# Reading a KaiB Interface Through Its Variants

The target is a bacterial KaiB domain-containing protein.

Target sequence: MTGYAFRLYVAGESERSSAAEANLRALAGALLPGGYELDVVDVMAQPELAEEQRILATPTVVRLVPLPQLRVIGDLSDPPRVANALGLPGELQEARKEKEAGGA

Starting binder sequence: ERRRRRLMAYFLRQYARLIEEGASKEEILRAAKRLIDENSDKIFGDERSFDLFLDFLAREAGLDPDEVEELRRRFRRRR

Predicted structure:
């Protein structure tokens, strides 16, 4: 129950949408060793879901769990910025990794 | 093309809703800039389609000419 859940809103296939998904999976995989869930929603296939989240641009990722919801727009190509904006423990994990390497 | 028109309709609805809910002009401009930066090749396809979106925002959100030109400049850079 302590996992992370994201939903990535896209508008069909595009270079930016593919990059956003790949970047998110890489980031979440690195920062969330306990796992995460990712659901990809095409705005045209399921517009009701995108409208509920007030999606004003794609791609947009929303962290659904844990609350509160957070979001980032774009291809997610800046991992530290995205991790911070989505409230991921990246800063803490990166700091721990550096501390552990230095301490070990 | 039909997909692009449906995307345009979707985003027009979201921006109309944003305006009706009382979003500031600054918030609307920020959102529009992100939309242009991230989706211009999928949604607008050409300058005529973009002009329709831009005319809508200018009219409904009360954008001044400098703001309109800034959005147009962003769209052209993406192309």
């Amino acid at each position: 129950m302590t996992g992370y859940a994201f939903r990535l809103y896209v508008a069909g296939e595009s270079e930016r949408s593919s990059a956003a998904e790949a970047n998110l999976r890489a980031l979440a995989g690195a920062l969330l060793p306990g796992g995460y869930e990712l659901d990809v929603v095409d705005v045209m296939a399921q517009p009701e879901l995108a409208e509920e989240q007030r999606i004003l641009a794609t791609p947009t990722v929303v962290r659904l769990v844990p609350l509160p919801q957070l979001r980032v727009i774009g291809d997610l190509s800046d991992p530290p910025r995205v991790a911070n904006a989505l409230g991921l423990p990246g800063e803490l994990q990166e700091a721990r990794k550096e501390k552990e390497a230095g301490g070990a | 093309e039909r997909r692009r028109r449906r995307l345009m309709a979707y985003f027009l609805r979201q921006y109309a809703r944003l305006i009706e809910e009382g979003a500031s002009k600054e918030e609307i401009l920020r959102a529009a800039k992100r939309l242009i930066d991230e989706n211009s090749d999928k949604i607008f396809g050409d300058e005529r389609s973009f002009d329709l979106f831009l005319d809508f925002l200018a009219r409904e959100a009360g954008l001044d000419p400098d703001e309109v030109e800034e959005l147009r400049r962003r769209f052209r850079r993406r192309r």

Every structure and every binding effect discussed here comes from computation; none of it has been measured in a laboratory.

## L35->I + D37->S

Let us begin on the binder's second helix. L35 rests against the target's A57, while D37 only grazes the target's R16. Suppose L35 becomes isoleucine, a greasy side chain of the same size but a different shape, and D37 becomes serine, which is small and uncharged. Is the L35->I + D37->S variant predicted to be a stronger binder?

Result: No, it is predicted to be a much weaker one, so the starting design stays as the template. The model finds no reliable placement for this variant on the target, so there are no new contacts to read. Perhaps the branched isoleucine fits less well against A57, but the two changes come together and neither can be blamed alone.

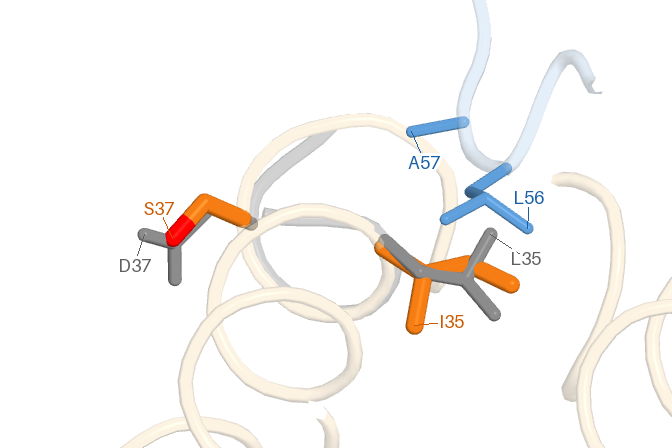
Close-up of L35->I + D37->S, with the old side chains in gray, the new ones in orange and the target's L56 and A57 in blue. In every panel, a dashed line is a polar contact in that particular model; the text follows the consensus of the predictions, so the two can differ.

## Y10->W + R13->Y

Now the first helix. The binder's Y10 packs against the target's V43 and A50 and hydrogen-bonds to the backbone of I55. One turn along, the binder's R13 forms a salt bridge with the target's E51. Is the binder predicted to bind better or worse after Y10->W + R13->Y, which puts a larger ring at one position and swaps a positive charge for a ring at the other?

Result: Worse, and by a wide margin, according to the prediction. The template does not change. Once again the modelled complex has no dependable arrangement, so the new side chains cannot be assigned any contacts. Losing the positive charge that pairs with E51 is a likely cost, though the bulk of W10 may matter too, and this variant cannot separate them.

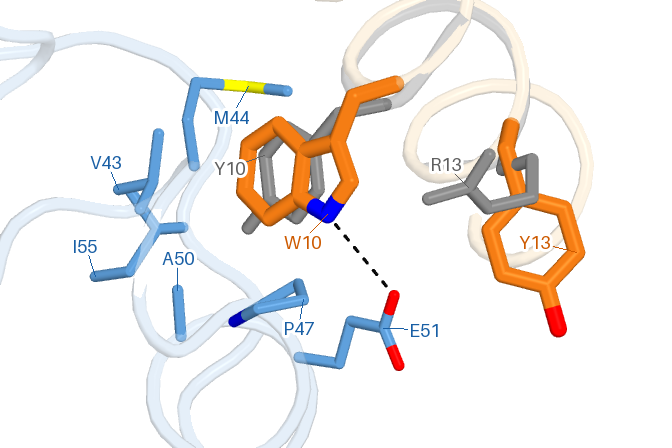
Close-up of Y10->W + R13->Y, with the target's V43, M44, P47, A50, E51 and I55 drawn.

## E1->S

What about a residue that holds on to nothing? E1 sits in the loop at the very start of the binder and has no lasting contact with the target. Rate E1->S, a negative charge exchanged for a small neutral side chain, as a modification to the binder's predicted binding.

Result: Beneficial, most likely; the variant is predicted to be a stronger binder and becomes the new template. S1 touches the target no more than E1 did. The only difference at the modelled interface is elsewhere, where the binder's Y10 stops packing on the target's V43, and that is a loss. The contacts do not explain the gain.

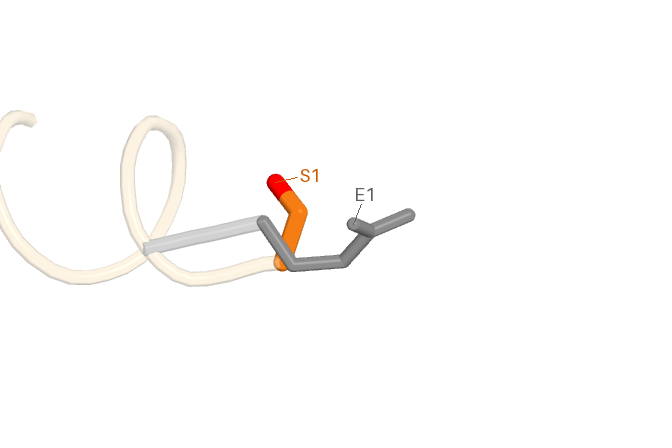
Close-up of E1->S, where no target residue is near enough to be drawn.

## F11->M

The binder's F11, on the first helix, lays its aromatic ring against the target's L56 and A57. Methionine is also greasy, but it is flexible and has no ring. How would F11->M change the predicted interaction with the target?

Result: It would weaken it greatly, by prediction, and the E1->S design remains the template. Yet M11 still packs on the same two residues, L56 and A57. Nearby, the binder's Y10 gains contact with the target's P47, while E38 loses its packing on G74. Since the partners at position 11 are unchanged, the likelier inference is that the quality of the contact suffers: a floppy chain may fill this spot less well than a rigid ring.

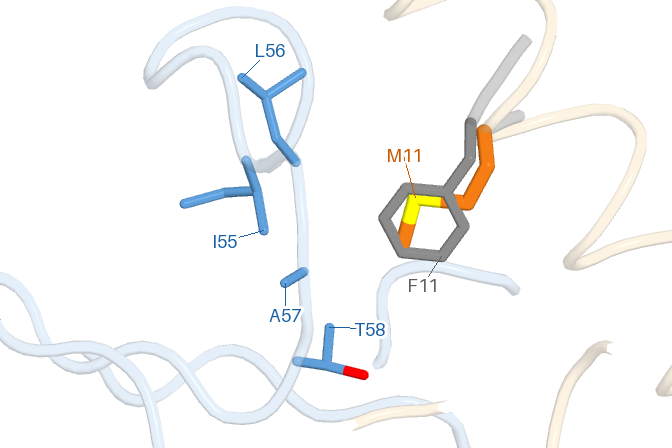
Close-up of F11->M, with the target's I55, L56, A57 and T58 drawn.

## N39->E

On the second helix, the binder's N39 is well occupied. It hydrogen-bonds to both the backbone and the side chain of the target's T58, and packs on that residue as well. Is the N39->E variant, which brings in a negative charge, predicted to be a stronger binder?

Result: No, it is predicted to be weaker, and the template stands. This is a useful surprise, because E39 appears to have more partners: it hydrogen-bonds to the target's S14, S17 and T58 and packs on T58 and P59. What it gives up is the bond to T58's backbone. Perhaps the neutral side chain suits this spot, and the new bonds do not repay the cost of placing a full charge there.

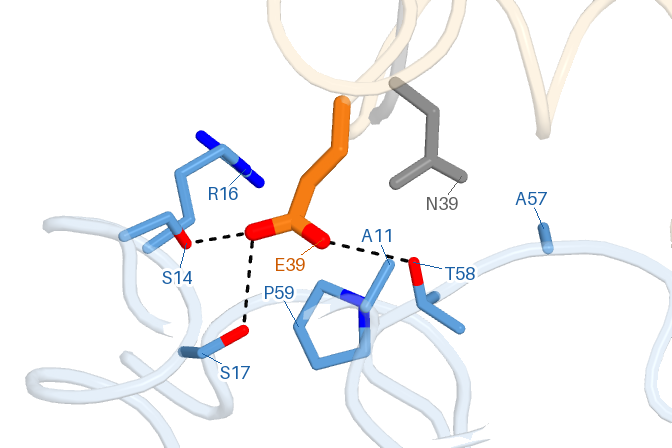
Close-up of N39->E, with the target's A11, S14, R16, S17, A57, T58 and P59 drawn.

## L35->R

Back to L35, the greasy residue facing the target's A57. This time the replacement is arginine, long and positively charged, and it arrives alone. After L35->R, does the model expect binding to improve or to suffer?

Result: To suffer, and badly, the model predicts, so the template is kept. No trustworthy pose comes out, and R35 therefore has no contacts to discuss. The chemistry offers a simple inference: a charged side chain is a poor substitute for a greasy one against a small nonpolar residue such as A57.

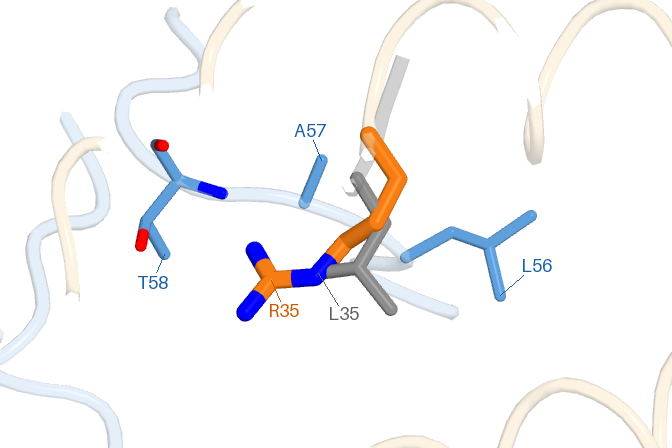
Close-up of L35->R, with the target's L56, A57 and T58 drawn.

## R17->W + E21->Y

Further along the first helix are two charged neighbors. The binder's R17 hydrogen-bonds to the backbone of the target's E51 and packs on R54, despite sharing R54's positive charge. The binder's E21 forms a salt bridge with that same R54. Rate R17->W + E21->Y, which replaces both with large aromatic side chains, as a modification to the binder's predicted binding.

Result: Harmful, most likely, and strongly so in the prediction; the template is unchanged. W17 packs on E51 and R54, Y21 packs on R54, and the binder's Y10 regains contact with V43. The hydrogen bond and the salt bridge are gone. Two bulky rings side by side may simply fit poorly here, but the contacts do not settle why the drop is so large.

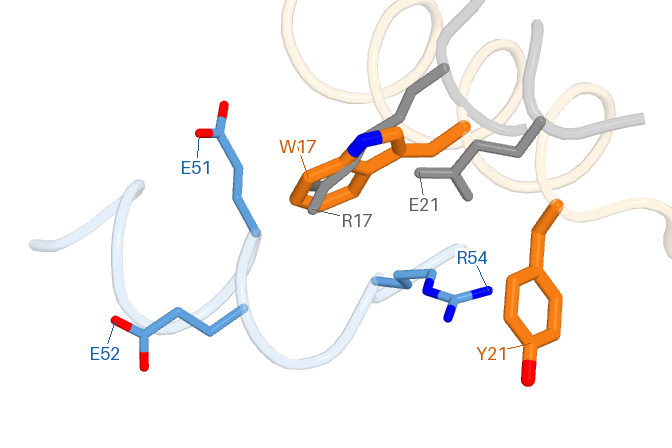
Close-up of R17->W + E21->Y, with the target's E51, E52 and R54 drawn.

## Q14->E + R34->K

The binder's Q14 hydrogen-bonds to the target's E51, and R34, on the second helix, packs on I73. Glutamate is close to glutamine in size but negatively charged; lysine keeps arginine's positive charge. How would Q14->E + R34->K change the predicted interaction with the target?

Result: It would weaken it, by prediction, and the template holds. K34 still packs on I73, so little seems to change there. E14, however, has lost the hydrogen bond and sits near E51 with the same negative charge. Repulsion between the two is a reasonable suspect, though the changes were not tried separately.

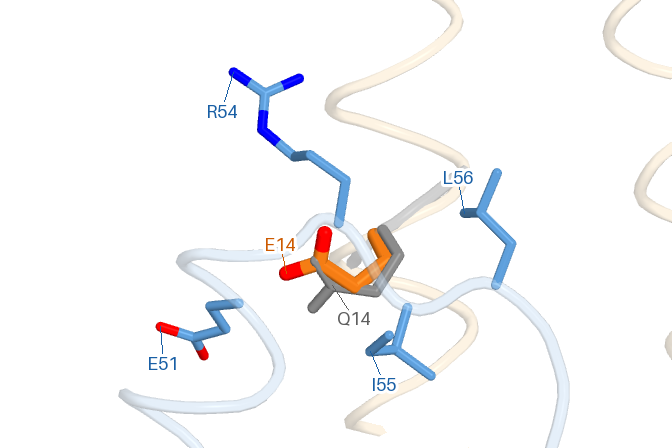
Close-up of Q14->E, with the target's E51, R54, I55 and L56 drawn.

## Y10->F + E38->N

In the template, the binder's Y10 hydrogen-bonds to the backbones of the target's A50 and I55 and packs on A50 and E51. E38 forms a salt bridge with the target's R16, adds a hydrogen bond from its own backbone to R16, and packs on G74. Phenylalanine keeps the ring but drops the hydroxyl; asparagine is shorter and uncharged. Is the Y10->F + E38->N variant predicted to be a stronger binder?

Result: Yes, it is predicted to be stronger, and it becomes the new template. On a tally of polar bonds this looks like a loss: Y10's hydrogen bonds go, E38's salt bridge goes, and Q14 no longer bonds to E51. But F10 now packs on V43, M44, P47, A50 and E51, while N38 still rests on R16. Broader greasy packing by F10 may outweigh the lost bonds, although the pair cannot be split into separate credits.

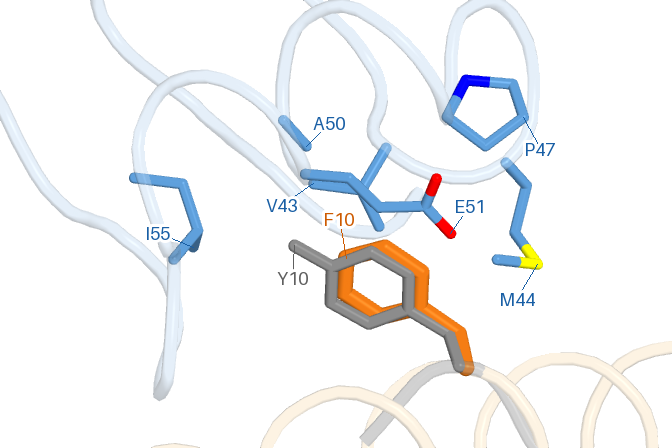
Close-up of Y10->F, with the target's V43, M44, P47, A50, E51 and I55 drawn.

## F11->Y

Return to F11, still against the target's L56 and A57. Tyrosine keeps the ring and adds a hydroxyl. Is the binder predicted to bind better or worse after F11->Y?

Result: Worse, according to the prediction, and the template carries on as it was. Y11 keeps its packing on L56 and A57 and even gains hydrogen bonds to T58, both backbone and side chain. Elsewhere, Q14 recovers its bond to E51 and N38 loses touch with R16. The inference is that a polar group is unwelcome in this largely greasy spot, and that its new bonds do not cover the cost.

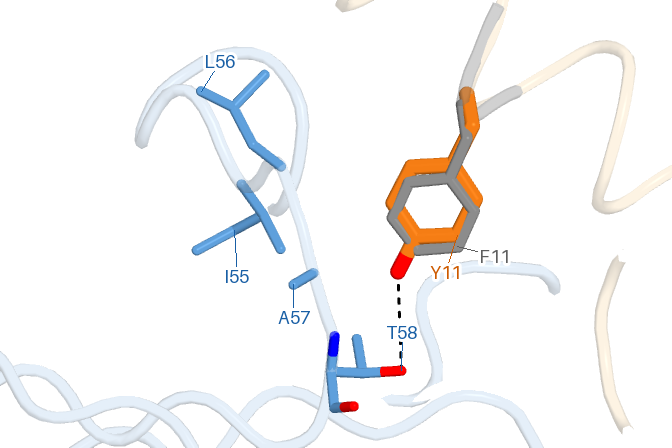
Close-up of F11->Y, with the target's I55, L56, A57 and T58 drawn.

## R3->Q + E21->N

Near the start of the first helix, the binder's R3 only brushes the target's A11, G12 and D42. E21 still holds its salt bridge with R54. Both now become neutral, polar side chains. Rate R3->Q + E21->N as a modification to the binder's predicted binding.

Result: Neutral, most likely; predicted binding is about the same, and the template is not replaced. Q3 has no lasting contact, and N21 merely grazes R54. Meanwhile the binder's R17 leaves R54 and the backbone of E51 and forms a salt bridge with E51 instead. That new charge pairing may make up for the one lost at position 21.

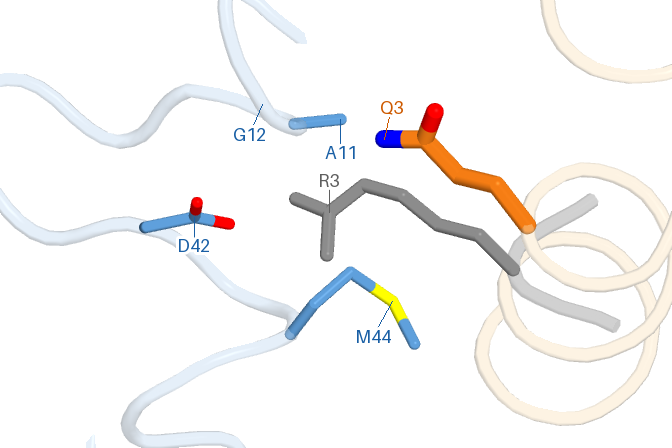
Close-up of R3->Q, with the target's A11, G12, D42 and M44 drawn.

## A61->G

A61 lies on the binder's third helix, away from any steady contact with the target. Glycine removes its small side chain. How would A61->G change the predicted interaction with the target?

Result: It likely wouldn't change it; the prediction is about level, and the template stays. G61 has no steady target contact either, which fits the outcome. Glycine tends to loosen helices, but no penalty for that shows here.

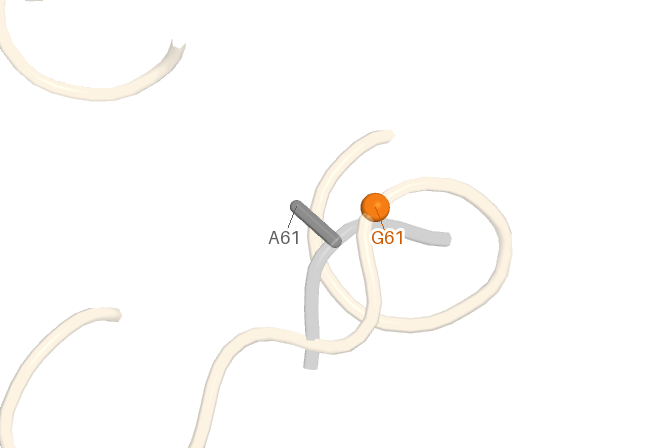
Close-up of A61->G, where no target residue is near enough to be drawn.

## R3->K

R3 again, with its fleeting contacts to the target's A11, G12 and D42. Lysine preserves the positive charge. Is the R3->K variant predicted to be a stronger binder?

Result: No, it is predicted to bind about as well, so the template remains. K3 makes no lasting contact, and Q14 regains its hydrogen bond to E51. Little was held at position 3 and the charge is kept, so a small effect is unsurprising.

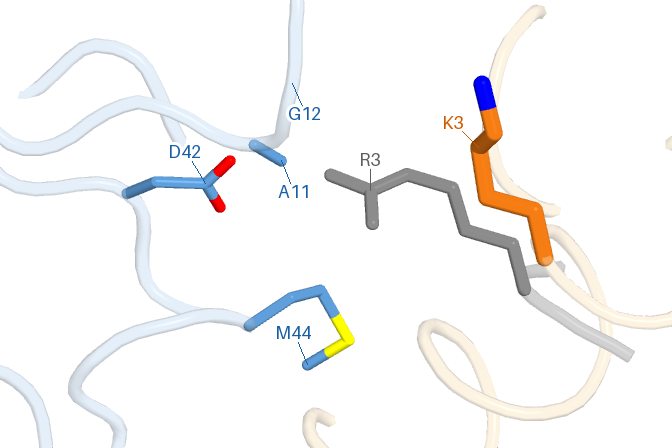
Close-up of R3->K, with the target's A11, G12, D42 and M44 drawn.

## R3->Y + K42->Q

Now give position 3 a ring. At the same time, change K42 on the second helix, which hydrogen-bonds to the backbone of the target's E13 and packs on S14, to a neutral glutamine. After R3->Y + K42->Q, does the model expect binding to improve or to suffer?

Result: To improve, the model predicts, and this variant becomes the new template. Y3 hydrogen-bonds to the backbone of G12 and packs on M44, where R3 had only brief touches. Q42 trades its old contacts for a hydrogen bond to the backbone of A11. A ring that can both pack and hydrogen-bond plausibly helps at position 3, but K42->Q comes with it and may share the credit.

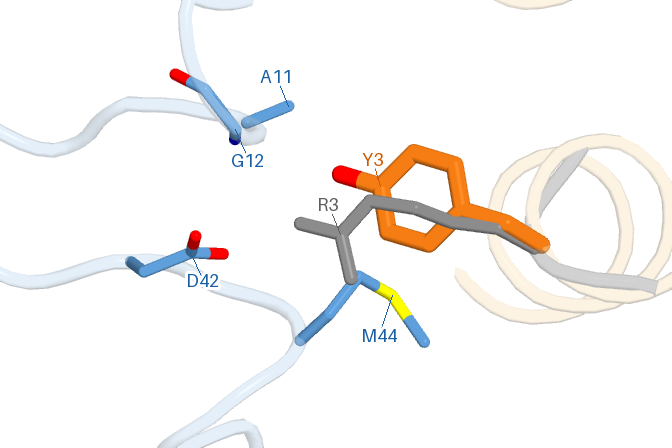
Close-up of R3->Y, with the target's A11, G12, D42 and M44 drawn.

## R17->F + E21->S

Consider once more the charged pair beside the target's R54. Here R17 becomes phenylalanine and E21 becomes a small serine. Rate R17->F + E21->S as a modification to the binder's predicted binding.

Result: Neutral, most likely; predicted binding is about the same, and the template is retained. F17 packs on R54 but loses the bond to E51's backbone, and S21 barely reaches R54, so the salt bridge is gone. Removing R17's like charge from beside R54 may offset some of that. The bulkier W17 and Y21 pair lost the same bonds and fared much worse, which suggests that size matters here.

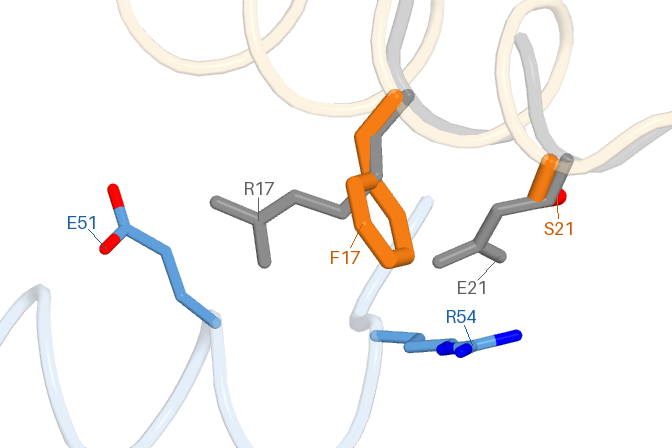
Close-up of R17->F + E21->S, with the target's E51 and R54 drawn.

## F11->L + Y15->L

Take two rings of the first helix together. F11 packs on the target's L56 and A57; Y15 packs on L56 and hydrogen-bonds to its backbone. Leucine is greasy but has no ring and no hydroxyl. How would F11->L + Y15->L change the predicted interaction with the target?

Result: It would weaken it greatly, by prediction, and the template is unchanged. Both leucines make only glancing contact, and the bond to L56 is lost. The binder's L18 and A31 also let go of L56, and L35 lets go of A57. The smaller side chains probably leave this greasy patch poorly filled, with no way to divide the blame between them.

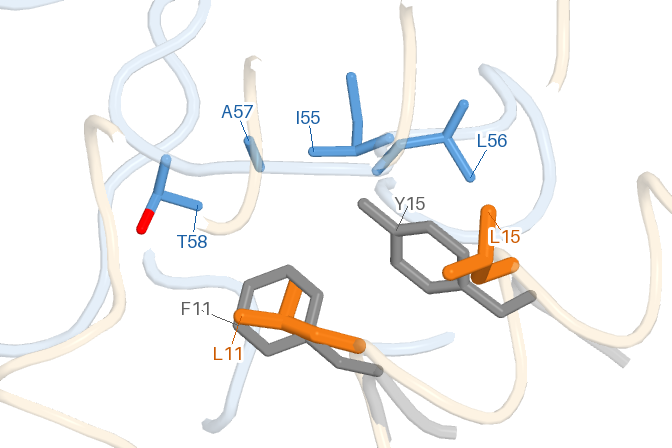
Close-up of F11->L + Y15->L, with the target's I55, L56, A57 and T58 drawn.

## The best design

The best design overall is the R3->Y + K42->Q variant, which also carries E1->S, Y10->F and E38->N. It is predicted to bind far more strongly than the starting design.

Final binder sequence: SRYRRRLMAFFLRQYARLIEEGASKEEILRAAKRLIDNNSDQIFGDERSFDLFLDFLAREAGLDPDEVEELRRRFRRRR

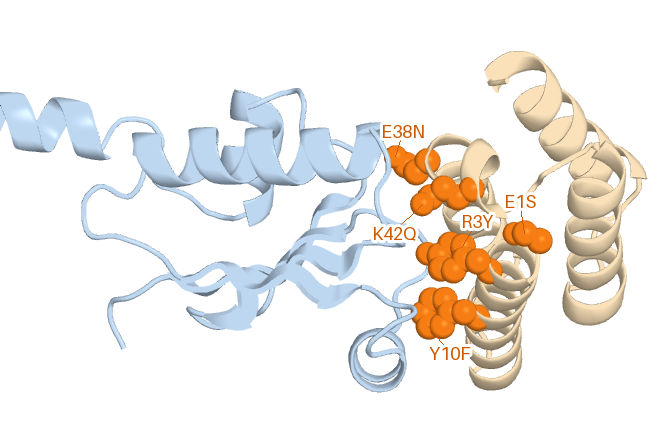
The whole final complex, with the target in pale blue, the binder in pale orange and the side chains that differ from the start as orange spheres.

## What this target wants from a binder

The predictions favor a greasy center. Binder positions 11, 15, 18, 31 and 35 gather around the target's L56 and A57. Position 11 wants phenylalanine: methionine and tyrosine each weaken predicted binding, and leucine fails alongside Y15->L. Position 35 favors leucine and rejects arginine; isoleucine is doubtful, having been tried only with D37->S. Y15 is probably best kept, since it both packs and bonds to L56's backbone, though it was changed only together with F11.

At position 10, phenylalanine looks suited to the nonpolar surface of V43, M44, P47 and A50, though it was tested only with E38->N. At position 3, tyrosine is promising beside G12 and M44, with the caution that K42->Q accompanied it; lysine alone brings no predicted gain.

Around the edge, charge and polarity need matching. The target's E51 seems to favor a positive partner such as R13, and a negative residue at position 14 is probably best avoided, though each was tested only alongside another change. N39 suits T58 better than glutamate does. Positions 17 and 21, beside R54, tolerate some modest replacements, but two large rings there are a poor bet. The broader lesson is that extra hydrogen bonds do not guarantee stronger predicted binding: how well a side chain suits its surroundings seems to matter more.